# Reshaping a nanobody against the HRDE-1 PAZ domain

The starting design is a 116-residue nanobody modelled against the PAZ domain of the Argonaute protein HRDE-1 from Caenorhabditis elegans.

Target sequence: DAAELEHAFGERGNTKRCIEEALKGLDVECTHLKGNLIRVSSIAENNAENTSFMMKDDKGEREVTVAEYFLLQYNIKLKYPRLPLVVSKRFKHESFFPMELLRIAP

Starting nanobody: QLQLVESGGGLVQAGGSMRLSCAASGTITNYYMGWHRQAPGKQRELVAKIYRGTTDYDDSVKGRFTISRDNTKNTVYLQMNSLKVEDTAVYYCAALSDSPDGREYWGQGTQVTVSS

The two are predicted to dock like this:
Amino acid sequence: DAAELEHAFGERGNTKRCIEEALKGLDVECTHLKGNLIRVSSIAENNAENTSFMMKDDKGEREVTVAEYFLLQYNIKLKYPRLPLVVSKRFKHESFFPMELLRIAP
Amino acid sequence: QLQLVESGGGLVQAGGSMRLSCAASGTITNYYMGWHRQAPGKQRELVAKIYRGTTDYDDSVKGRFTISRDNTKNTVYLQMNSLKVEDTAVYYCAALSDSPDGREYWGQGTQVTVSS
Repeated sequence: DAAELEHAFGERGNTKRCIEEALKGLDVECTHLKGNLIRVSSIAENNAENTSFMMKDDKGEREVTVAEYFLLQYNIKLKYPRLPLVVSKRFKHESFFPMELLRIAP
Repeated sequence: QLQLVESGGGLVQAGGSMRLSCAASGTITNYYMGWHRQAPGKQRELVAKIYRGTTDYDDSVKGRFTISRDNTKNTVYLQMNSLKVEDTAVYYCAALSDSPDGREYWGQGTQVTVSS
């Protein structure tokens, strides 16, 4: 579960590589968007508190962290924002997803 | 739900030019817009993408193809110059959301055939 993963990543070693090997190539479902599947490419070095992107809306552009995005867009405060993000690569573009919001697709 | 409709494909002589269009049913500002192609027996490959003012191209088409967008018409274009027989493929318009939601949409494709 996410709490055990956060603790294990804090202790470091080969945990990232082992989790990456277990998850790479699997389809996972976004729990905040039922039916939205992504394919896991890797596990990021950074997490939802220190990864930012440019959010653009009708009021302009601003830089937000992944954690801020889920609070603003979905009113979801992440419980484990320091877990490394899951990476999915499409269009030669890496998208980053909080682990706690993903589940393995049936 | 974003719908994408490609147009502009057809038959063209090698060395010729062709422009593809991709009309979107809604605002495309917050999407990575791209053109992909799939030749018979080959894997689908990204040809060009555009996000806001930034473009990126596959090495095989650099200098020959130009991707552009018109946000007021919600339309993306691919201008293809100096066409080669190797460019023969079905060309697909696609959109990828720029948010961590990861939503992805595809058009039905338009055939481009380059004859020698």

Every structure and outcome here is computed, and none comes from measurement. Numbering runs sequentially along each chain rather than following an antibody scheme, and residues belong to the binder unless marked as the target's.

Framework residues His36 and Leu46 join Ala94 and Leu96 of the CDR3 loop around target Phe91. Further along CDR3, Pro100 rests against target Phe53, Tyr69 and Phe70, while Glu104 forms a salt bridge with target Arg90. Each new design makes swaps in the parent, the best design so far.

## Design 1: Tyr51Phe + Asp56Tyr

In CDR2, Tyr51 has no lasting contact with the target, and Asp56 grazes target Lys92. The predicted effect is negative. No reliable binding arrangement emerges, so neither swap can be singled out.

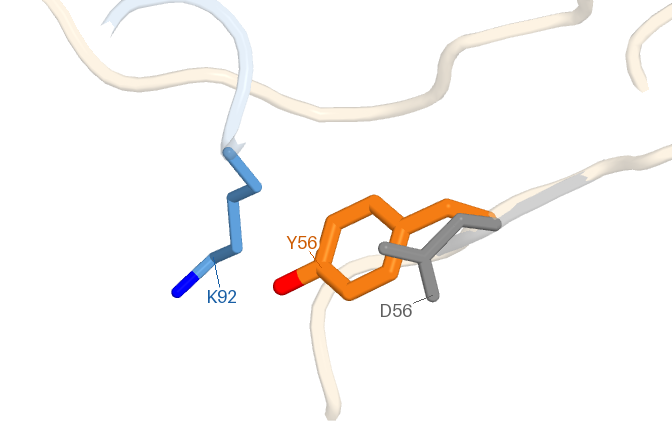
Asp56Tyr near target Lys92, with the old binder overlaid on the new pose, the old side chain gray, the new one orange and the target blue. These views use one predicted model apiece and draw its polar contacts as dashes; a bond that most other predictions lack is treated as absent in the text.

## Design 2: Asp101Gly

Asp101 in CDR3 touches target Leu33 and hydrogen-bonds to target Tyr69, Tyr74 and, through its backbone, Asn36. Removing the side chain has a positive predicted effect, and this design becomes the parent.

The backbone of Gly101 hydrogen-bonds to target His32 and to the backbone of target Phe96. Small, flexible glycine probably lets the loop settle against the target's strand. That apparently outweighs losing Arg52's salt bridge to target Glu61 and Pro100's contact with target Phe70.

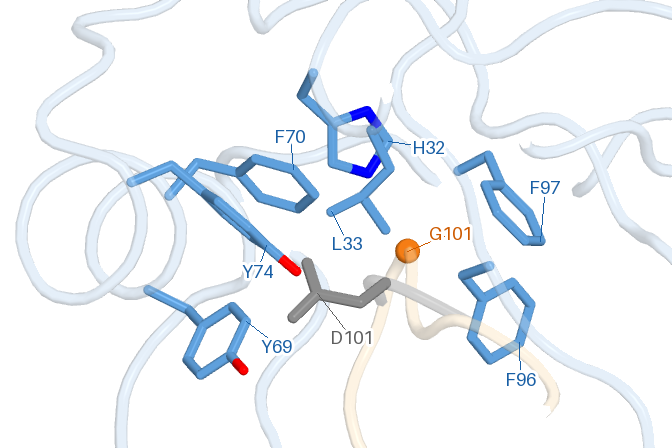
Asp101Gly among target His32, Tyr69, Tyr74 and Phe96.

## Design 3: Asn30Gly + Arg103Pro

Asn30 in CDR1 leans on target Lys56. Arg103 in CDR3 touches target Leu33 and Asn36 and hydrogen-bonds to the backbone of target Lys34. Together the swaps have a negative predicted effect. The pose becomes uncertain, and this pair alone cannot show which swap is responsible.

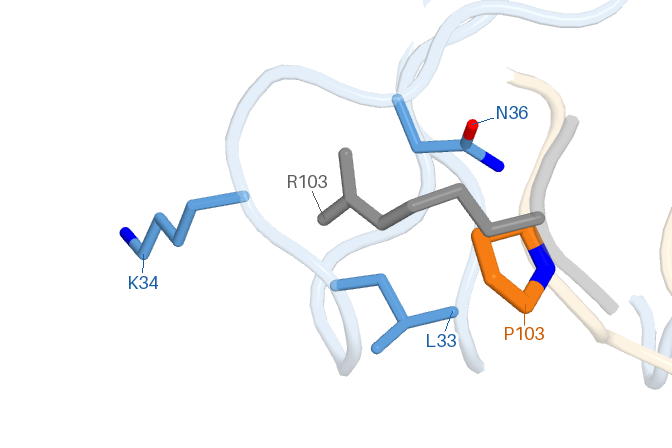
Arg103Pro beside target Leu33, Lys34 and Asn36.

## Design 4: Arg103Pro

Now only Arg103 changes, where it meets target Leu33, Lys34 and Asn36. The predicted effect is roughly neutral, and the parent stays. Proline keeps just the contact with target Leu33, so arginine's other interactions seem dispensable. This implicates Asn30Gly, alone or in combination, in design 3.

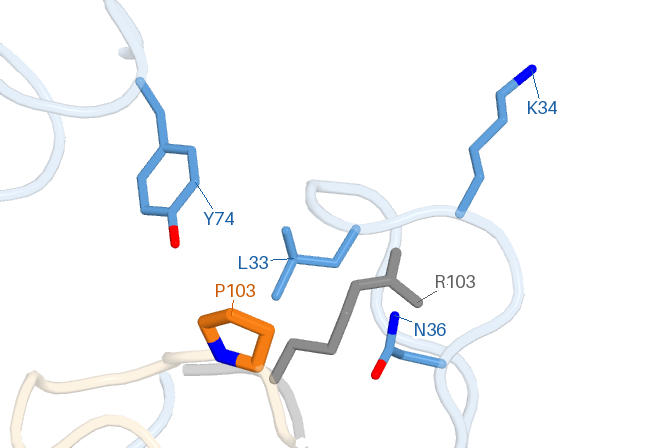
Arg103Pro with target Leu33, Lys34, Asn36 and Tyr74.

## Design 5: Gly101Asp + Arg103Pro

The same proline swap accompanies a return to aspartate at Gly101, whose backbone bonds to target His32 and Phe96. Here the predicted effect is negative, with no dependable pose. Since proline alone is tolerated, aspartate is the likelier cause.

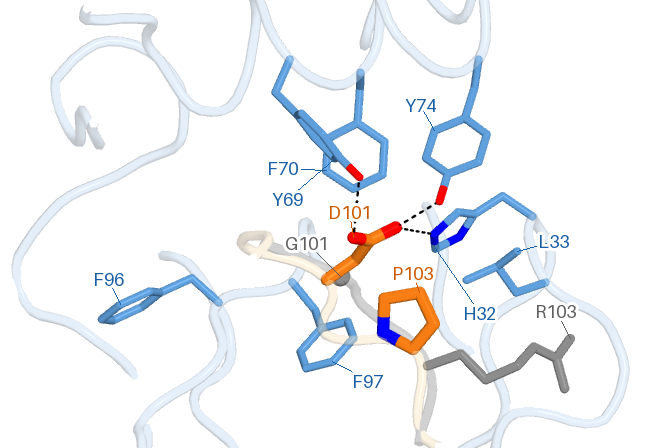
Gly101Asp + Arg103Pro near target His32, Leu33 and Phe96.

## Design 6: Ser99Arg + Arg103Pro + Glu104Met

In CDR3, Ser99 touches target Tyr69, Arg103 lies along the target's Leu33 loop, and Glu104 pairs with target Arg90. The predicted effect is positive, and all three swaps carry forward.

Arg99 still meets target Tyr69, and Pro103 meets target Leu33. Met104 trades the salt bridge for packing against target Arg90 and Phe91, and Tyr32 now reaches that phenylalanine too. Better burial of the ring may explain the gain, although no design isolates the methionine.

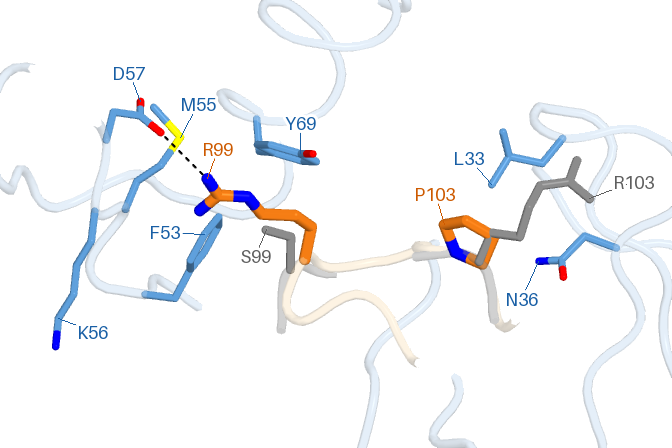
Ser99Arg + Arg103Pro with target Leu33, Phe53 and Tyr69.

## Design 7: Leu96Glu

Leu96 nestles among target Arg90, Phe91 and His93. Glutamate has a strongly negative predicted effect, leaving no convincing placement for the nanobody. Despite the nearby arginine, burying a charge here probably costs too much.

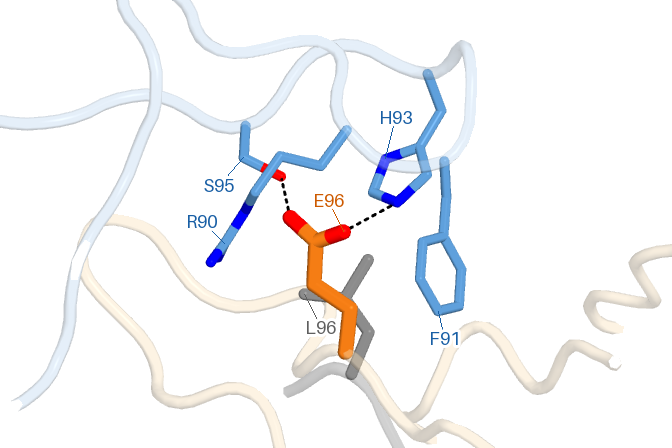
Leu96Glu among target Arg90, Phe91 and His93.

## Design 8: Pro103Trp

Pro103 rests on target Leu33. With tryptophan, the predicted effect is strongly negative and the pose is unresolved. Both arginine and proline fit this position, so the broad, rigid ring is a likelier problem than the loss of proline's backbone constraint.

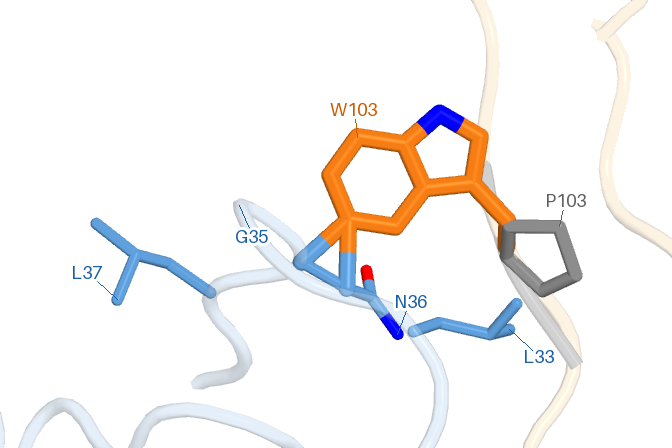
Pro103Trp beside target Leu33, Gly35, Asn36 and Leu37.

## Design 9: Met33Thr + Tyr51Arg + Thr54Ser

Met33 in CDR1 brushes target Phe91, while Tyr51 and Thr54 in CDR2 have no consistent target partner. The predicted effect is about neutral, so the parent is kept. The new residues stay equally peripheral, although Lys49 gains a hydrogen bond to the backbone of target Lys92.

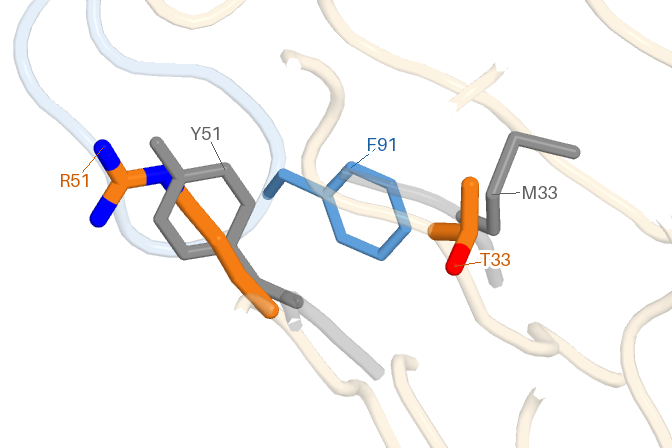
Met33Thr + Tyr51Arg, shown with target Phe91.

## Design 10: Lys49Trp + Asp56Tyr

Lys49 in CDR2 lies against target Phe91 and hydrogen-bonds to its backbone. In this parent, Asp56 forms a salt bridge with target Lys92. The prediction is essentially unchanged, and neither swap is retained. Trp49 preserves both of lysine's interactions and Tyr56 leans on target Lys92, so packing may compensate for the lost charge pair.

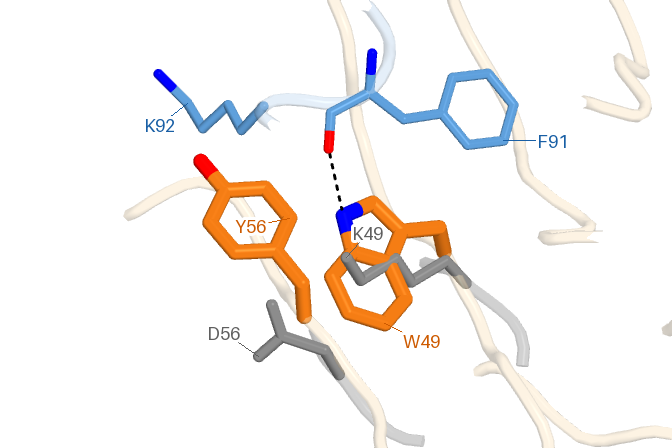
Lys49Trp + Asp56Tyr beside target Phe91 and Lys92.

## Design 11: Arg99Trp + Pro100Met + Gly101Tyr

Arg99 touches target Tyr69, Pro100 fits against target Phe53, Val66 and Tyr69, and Gly101 bonds to target His32 and Phe96. A strongly negative predicted effect follows, with no trustworthy pose. The added bulk probably crowds the loop, but each swap's share is unknown.

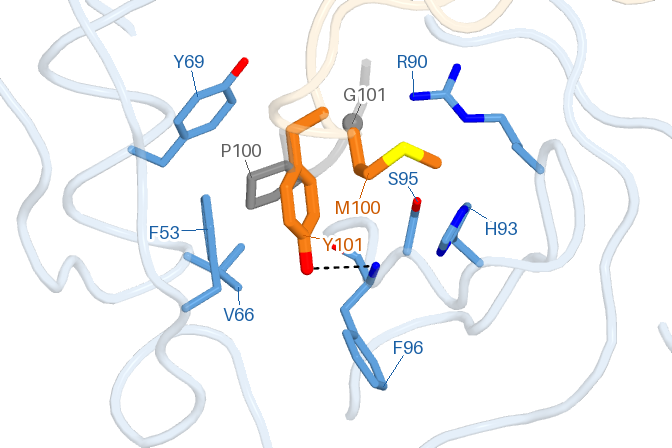
Pro100Met + Gly101Tyr among target Phe53, Val66, Tyr69 and Phe96.

## Design 12: Pro100Tyr

This swap alters only Pro100, on the hydrophobic patch of target Phe53, Val66 and Tyr69. Its predicted effect is strongly negative.

Tyr100 reaches target Thr51, Phe53, Val66 and Phe96, and new contacts appear elsewhere. However, Leu96 leaves target Phe91, Tyr32 loses a hydrogen bond to target His93, and Asp56 loses its salt bridge to target Lys92. The larger ring seems to shift the binder, trading valuable contacts for poorer ones.

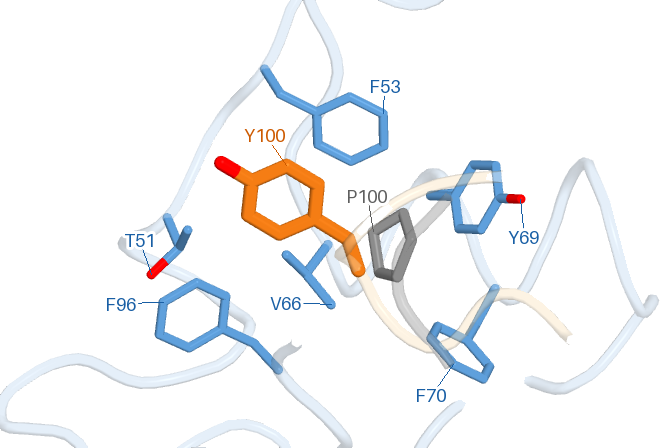
Pro100Tyr with target Thr51, Phe53, Val66, Tyr69 and Phe96.

## Design 13: Arg52Gly + Leu96Asp + Gly101Pro

Arg52 in CDR2 touches target Lys56, Leu96 meets target Arg90, Phe91 and His93, and Gly101 bonds to target His32 and Phe96. The combined predicted effect is strongly negative, and no clear pose remains. Plausible causes include the charge at 96 and proline's lack of a backbone hydrogen to donate.

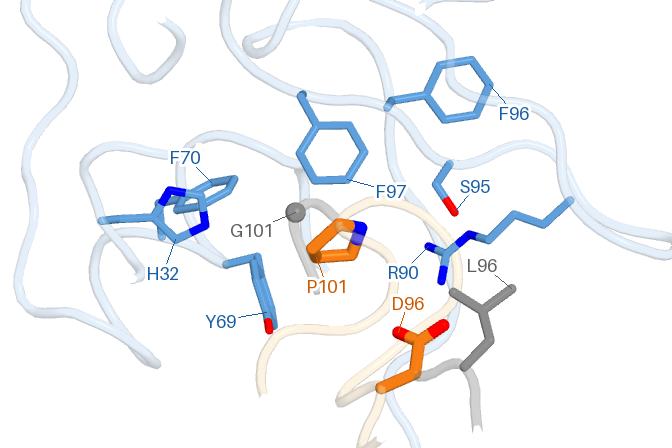
Leu96Asp + Gly101Pro near target His32, Arg90 and Phe96.

## Design 14: Thr29Ser + Gly101Asp

Thr29 in CDR1 has no persistent target contact in this parent, whereas Gly101 bonds to target His32 and Phe96. The pair has a strongly negative predicted effect and cannot be placed reliably. As in design 5, aspartate probably obstructs the backbone's close approach.

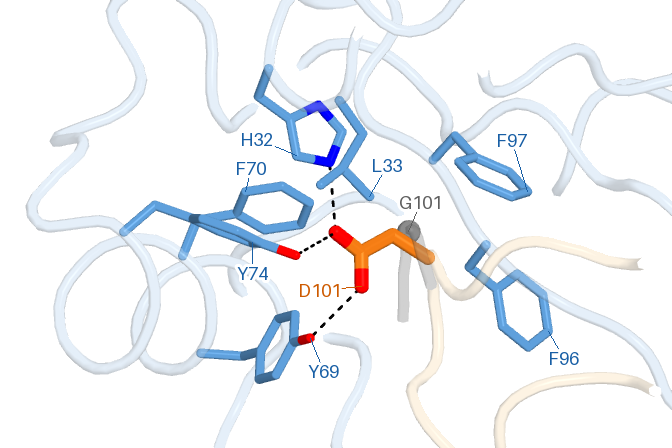
Gly101Asp among target His32, Tyr69, Tyr74 and Phe96.

## Design 15: Lys49Arg + Arg99Ile + Met104Asp

Lys49 contacts target Phe91, Arg99 lies on target Tyr69, and Met104 covers target Arg90 and Phe91. The predicted effect is strongly negative, with no credible pose. Short, charged aspartate may leave the phenylalanine exposed, though either accompanying swap could contribute.

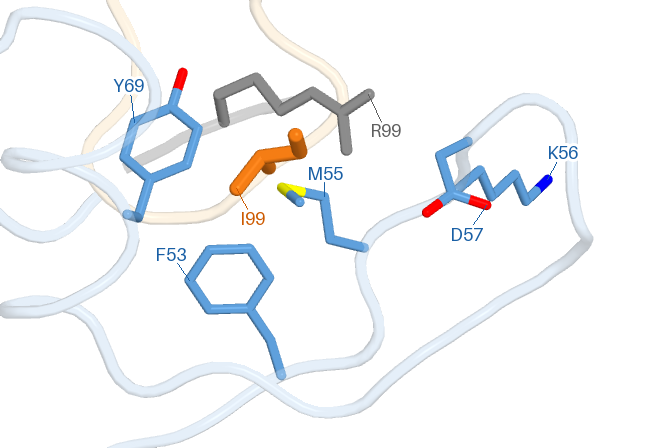
Arg99Ile near target Phe53, Met55 and Tyr69.

## Design 16: Thr29Ser + Met33Thr

Thr29 lacks a regular target partner, and Met33 only skims target Phe91. Shortening both has a positive predicted effect, making this the new parent.

Neither new residue adds a direct contact. Lys49 gains a hydrogen bond to the backbone of target Lys92, but it also does so in the neutral design 9, so the contacts do not explain the improvement.

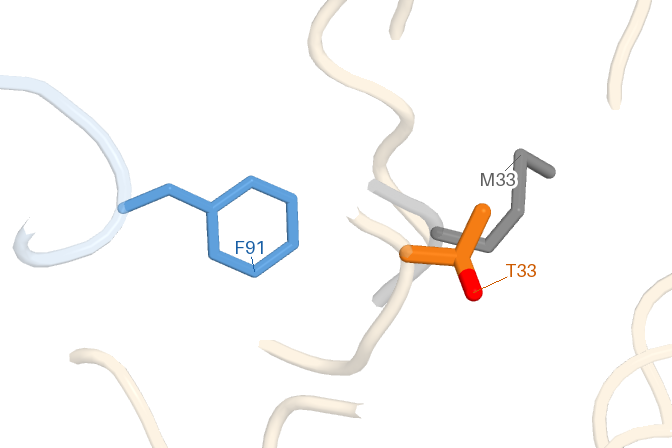
Met33Thr beside target Phe91.

## The resulting nanobody

Design 16 is the best overall, predicted to be far better than the start, although confidence in its interface is only moderate. It carries Thr29Ser + Met33Thr + Ser99Arg + Asp101Gly + Arg103Pro + Glu104Met.

Final sequence: QLQLVESGGGLVQAGGSMRLSCAASGTISNYYTGWHRQAPGKQRELVAKIYRGTTDYDDSVKGRFTISRDNTKNTVYLQMNSLKVEDTAVYYCAALSDRPGGPMYWGQGTQVTVSS

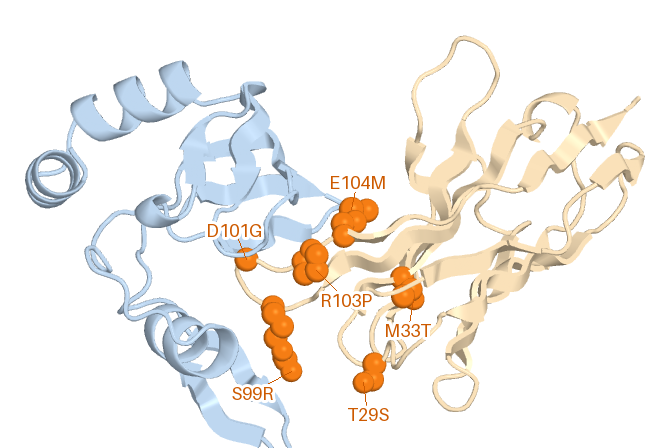
The whole final complex, with the target pale blue, the binder pale orange and side chains that differ from the start as orange spheres.

## What this target wants from a binder

The predictions favor a largely nonpolar enclosure for target Phe91, built from Tyr32, His36, Leu46, Ala94, Leu96 and Met104. At its edge, position 49 hydrogen-bonds to the target backbone, a role filled by lysine or, alongside Tyr56, by tryptophan.

They also favor a compact CDR3 tip: proline at 100 against target Phe53, Val66 and Tyr69, and glycine at 101 for backbone bonds to target His32 and Phe96. On either side, serine or arginine at 99 can meet target Tyr69, and proline or arginine at 103 suits target Leu33.

The clearest things to avoid are an acidic residue at 96, aspartate at 101, and large aromatic rings at 100 or 103. In these models, preserving the snug fit appears to matter more than keeping every salt bridge.